User: The target is a cysteine methyltransferase from Kribbella, with this sequence: MDRDEYIEAVLRAVESIPPGSVATYGDIAEYVGQGGPRQVGAIMREYGGSVPWWRVIRASGVPADEVGDEQLHNLRSDGVRVTNGRVNLRAVRWDPEPSHTEH

The starting design is a 93-residue minibinder: MTAREVLEIFKRFRRLFIKALREDPEEAYRIFLEFEAVFKYIMKNLRFSDEDYEELLASGRNFYKWAFNTLKKLGFISEDEDADEFLRQLERR

What site does it face?

Model: A mostly helical surface. One stretch of the target carries charged Arg3, Asp4, Glu8, Arg12 and Glu15 around hydrophobic Ile7 and Leu11. Beside it lies an uncharged patch including Tyr47, Gly49, Ser50 and Val51. All structures and binding outcomes here are computational estimates, and none has been measured. Each mutant is built on and compared with the reference, the best design so far.

User: What does R14Y+I18V do?

Model: It underperforms the start by a wide margin in silico. On binder helix 1, Arg14 forms salt bridges with target Glu8 and Glu15 and rests against Leu11, while Ile18 meets target Ile7 and Tyr47. The mutant cannot be placed reliably, perhaps because tyrosine lacks the charge and valine has less reach.

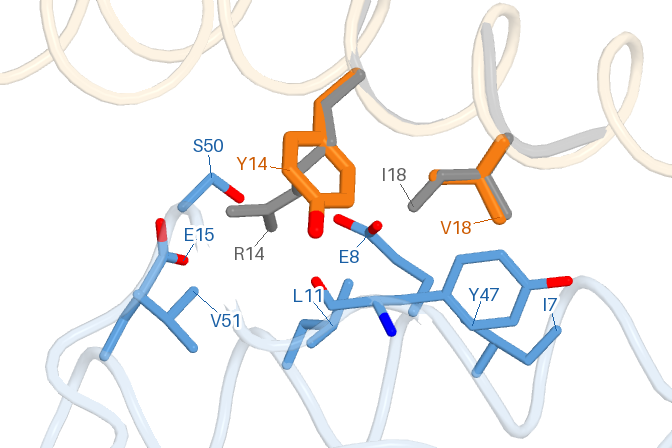
R14Y+I18V is overlaid on the reference pose, with old side chains gray, new ones orange and target residues, including Glu8, Glu15 and Tyr47, blue. In every panel, a dashed line is a polar contact in that particular model; the description keeps to bonds found in a majority of the models.

User: And E36Q?

Model: E36Q is predicted to improve binding and joins the reference. It removes a negative charge from binder helix 2, but neither side chain steadily touches the target, so contacts don't explain the gain.

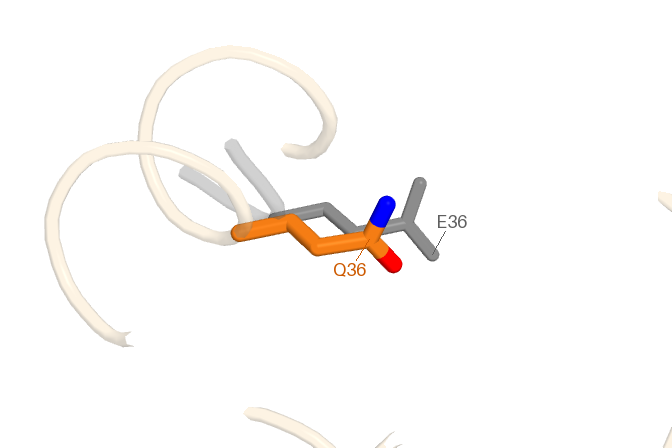
E36Q is shown with no target residue near enough to draw.

User: What about R15E+R22E?

Model: This mutant is far less likely to bind, by the model, and has no dependable pose. Binder Arg15 lies against target Glu8, while binder Arg22 pairs with Asp4 and touches Arg3 and Tyr47. Glutamates would probably repel those target acids.

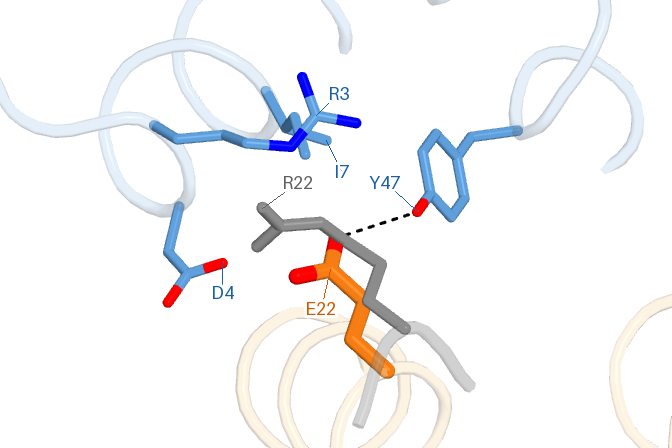
R22E appears with target Arg3, Asp4 and Tyr47.

User: How does I18N+W66T fare?

Model: It is predicted to impair binding severely. Trp66, on binder helix 3, covers target Tyr47, Gly49 and Ser50, and binder Ile18 also meets Tyr47. Polar asparagine and small threonine probably cover this patch poorly, though the mutant's placement is uncertain.

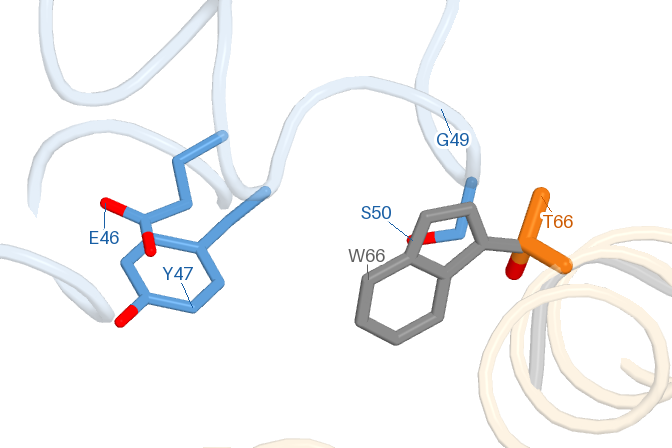
W66T is overlaid on the reference pose beside target Tyr47, Gly49 and Ser50.

User: And R14F+F63R?

Model: It underperforms heavily in silico, without a reliable pose. Phenylalanine cannot make binder Arg14's salt bridges, and arginine puts a charge where binder Phe63 rests on target Ser50. Either replacement could be responsible.

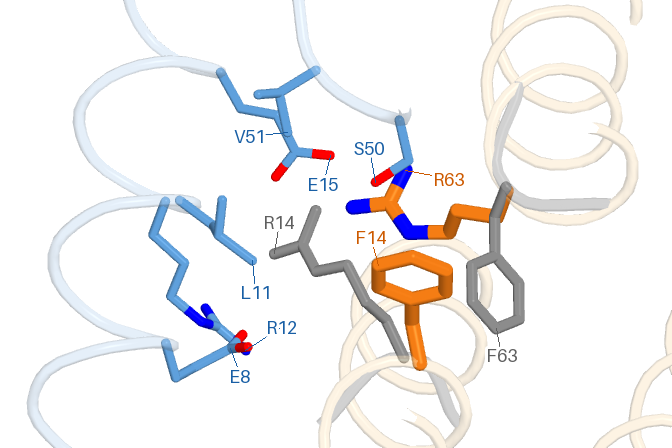
R14F+F63R is laid onto the reference pose near target Glu8, Glu15 and Ser50.

User: What happens with E23Q+F63V?

Model: Predicted binding is about unchanged, so the reference stays. Binder Gln23 removes a negative charge near target Asp4, but Val63 only grazes target Ser50, and binder Lys19 loses its salt bridge to Asp4. These effects may cancel, or each may be small.

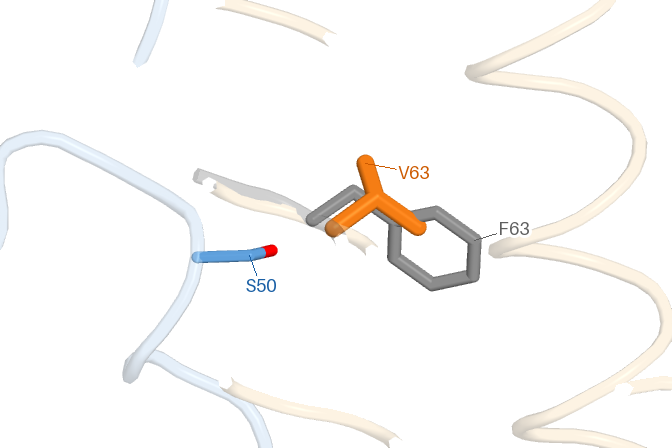
F63V is shown beside target Ser50.

User: What about R22K?

Model: R22K is less likely to bind, by the model. Lysine keeps the salt bridge to target Asp4 but gives up arginine's packing against Arg3 and Tyr47. Binder Lys11 also loses its bridge to target Glu15, and binder Lys19 its packing on Asp4. These losses may outweigh having fewer like charges close together.

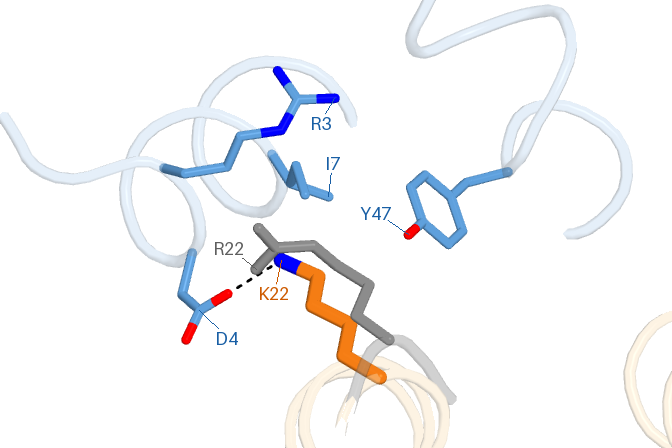
R22K appears with target Arg3, Asp4 and Tyr47.

User: And K11L+R14I?

Model: The pair is predicted to impair binding greatly. Binder Lys11 and Arg14 both pair with target Glu15, and Arg14 with target Glu8 too. No trustworthy pose emerges, plausibly because hydrophobic side chains leave those acids without partners.

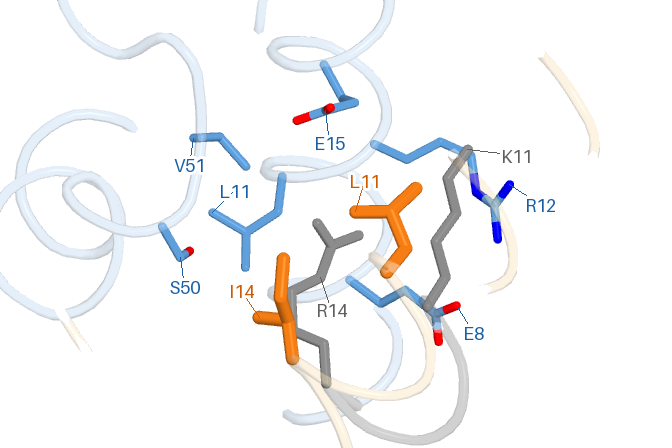
K11L+R14I is shown with target Glu8, Leu11, Arg12 and Glu15.

User: How about R14W+I18M?

Model: By the model, it is much less likely to bind, and its position is unresolved. Methionine keeps binder position 18 hydrophobic, but tryptophan cannot replace Arg14's salt bridges. Lost charge fits every Arg14 mutant, though each includes a second replacement.

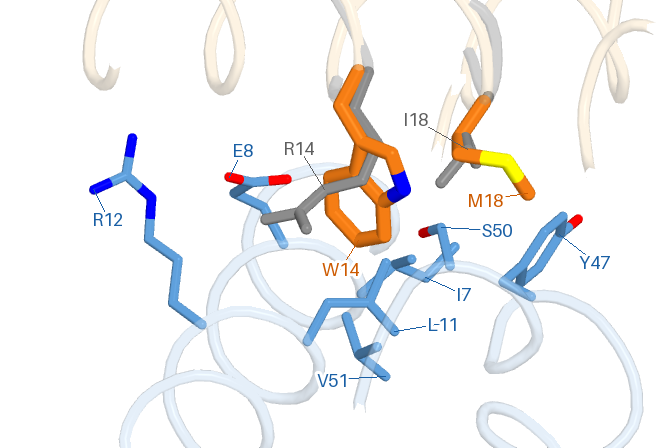
R14W+I18M is overlaid on the reference pose near target Ile7, Glu8, Leu11 and Tyr47.

User: What does K11Q+L16R do?

Model: It outperforms the reference in silico, and both replacements are kept. Binder Lys11 pairs with target Glu15 but sits against positive Arg12. Neutral Gln11 hydrogen-bonds to both, which may suit this mixed-charge spot better. Binder Arg16, like the leucine before it, makes no steady target contact, but may still contribute. The gain comes despite binder Glu8 losing its bridge to target Arg12, and binder Phe63 its packing on Ser50.

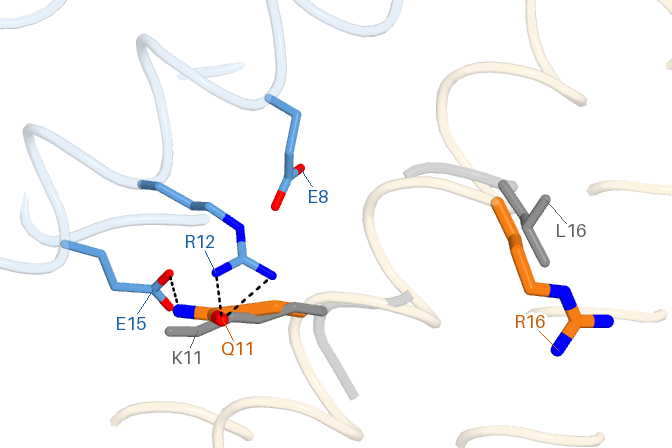
K11Q+L16R appears with target Glu8, Arg12 and Glu15.

User: And K19Y+N62A?

Model: This mutant underperforms sharply in silico. Binder Tyr19 lies against target Asp4 without lysine's salt bridge. On helix 3, binder Asn62 brushes target Gly49 through Pro52 and Trp54, whereas alanine grazes only Gly49 and Ser50. Either loss could matter.

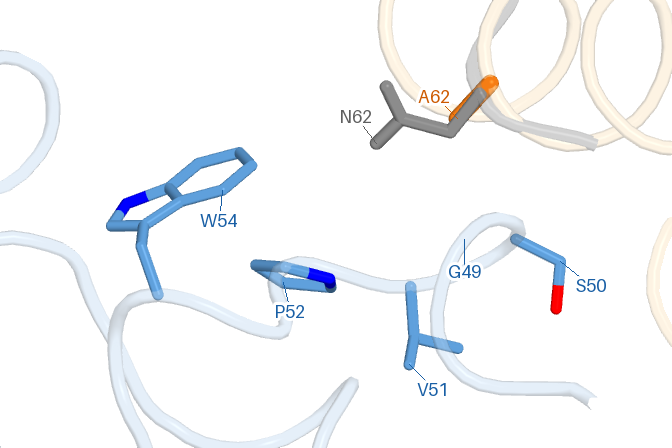
N62A is shown with target Gly49, Ser50, Val51, Pro52 and Trp54.

User: What about R22K+E55R?

Model: It is more likely to bind, by the model, and becomes the reference. Binder Lys22 keeps the bridge to target Asp4 while avoiding positive Arg3, and binder Glu8 regains its bridge to target Arg12. Position 55, on binder helix 3, has no steady contact before or after. R22K alone underperforms in the earlier reference, where Arg22 also touches target Tyr47; here it has no such contact to lose. That difference, E55R, or both could explain the reversal.

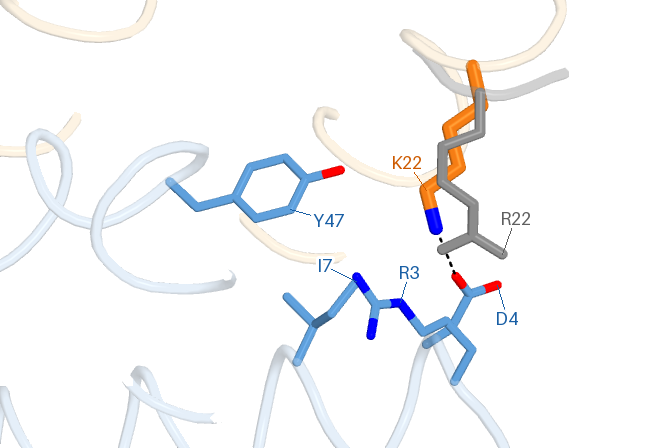
R22K is drawn beside target Arg3, Asp4 and Tyr47.

User: How does I18W+W66S fare?

Model: It is predicted to impair binding strongly, leaving no reliable pose. Binder Ile18 and Trp66 both meet target Tyr47. Serine probably leaves that patch uncovered, and a tryptophan at 18 does not appear to compensate.

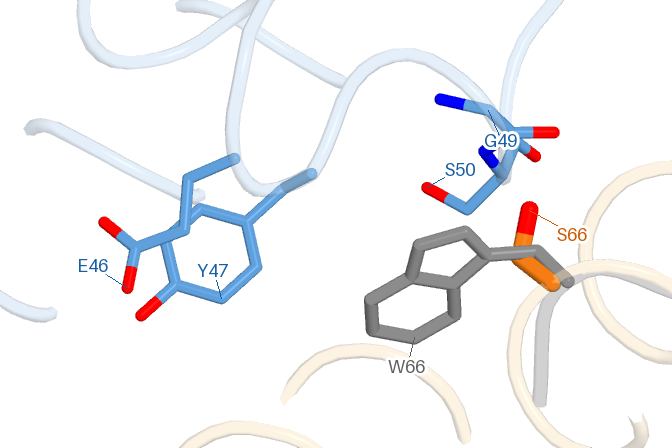
W66S is overlaid on the reference pose near target Tyr47, Gly49 and Ser50.

User: And Q11V+I18W?

Model: The model makes it far less likely to bind and cannot place it confidently. Valine cannot form binder Gln11's hydrogen bonds to target Arg12 and Glu15, and tryptophan may be too bulky for Ile18's place against target Tyr47.

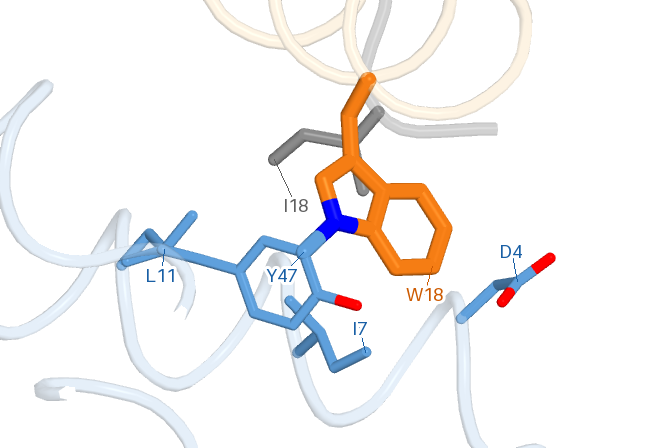
I18W appears with target Ile7, Leu11 and Tyr47.

User: What does E8D do?

Model: It performs about the same in silico and is not carried forward. Binder Asp8 bridges to target Arg12 as glutamate does, suggesting that either length serves.

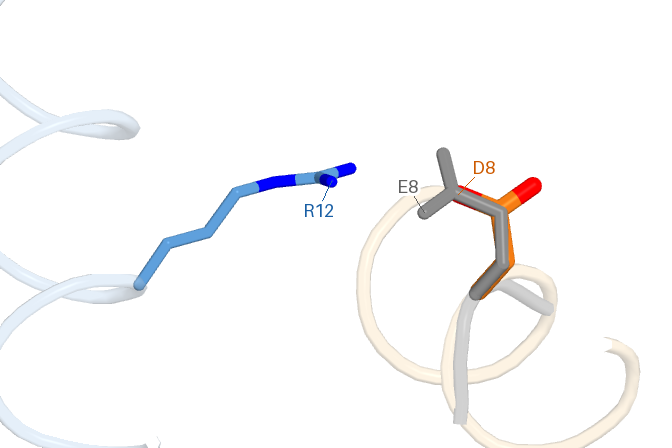
E8D is shown beside target Arg12.

User: And S59R+N62Y?

Model: In silico, it underperforms by a large margin. Binder Ser59 hydrogen-bonds to target Glu15, whereas arginine lies against that residue and bonds to its backbone. Binder Asn62 touches target Val51, and tyrosine adds Ser50, Pro52 and Trp54. The contacts don't readily explain the drop, though crowding is possible.

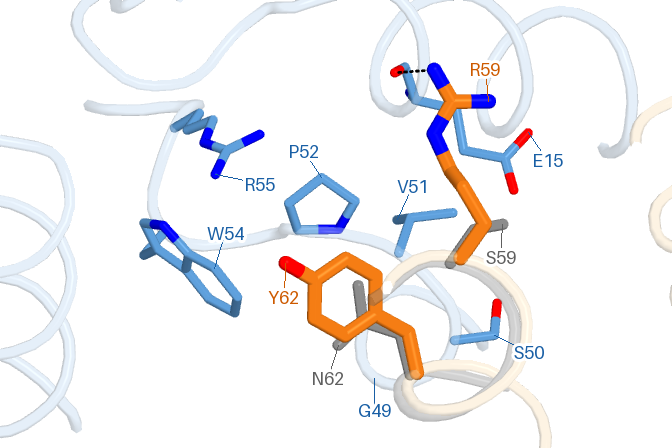
S59R+N62Y appears with target Glu15, Ser50, Val51, Pro52 and Trp54.

User: Which design is best overall?

Model: The one carrying K11Q+L16R+R22K+E36Q+E55R, which far outperforms the start in silico and has a confidently predicted interface: MTAREVLEIFQRFRRRFIKALKEDPEEAYRIFLEFQAVFKYIMKNLRFSDEDYERLLASGRNFYKWAFNTLKKLGFISEDEDADEFLRQLERR

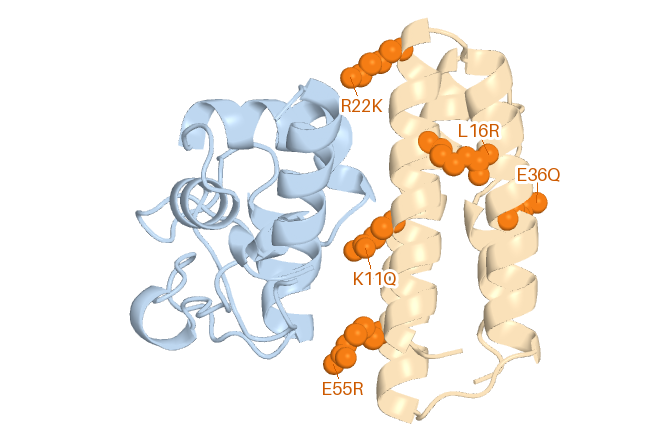
The final complex shows the target in pale blue and the binder in pale orange, with side chains changed from the start as orange spheres.

User: What does this target want from a binder?

Model: Along binder helix 1, the predictions favor side chains matched to the target's charges: an acid at 8 for Arg12, neutral glutamine at 11 between Arg12 and Glu15, arginine at 14 for Glu8 and Glu15, and positive residues at 15 and 22 near Glu8 and Asp4. At the uncharged patch, they favor hydrophobic cover from binder Ile18 and Trp66 around target Tyr47. Compact polar residues at binder 59 and 62 meet target Glu15 and Val51.

They disfavor hydrophobic residues at 14, acids facing target acids, a polar or resized side chain at 18, a small one at 66, and bulk at 59 and 62. These warnings all come from paired replacements, so each position's share remains an inference.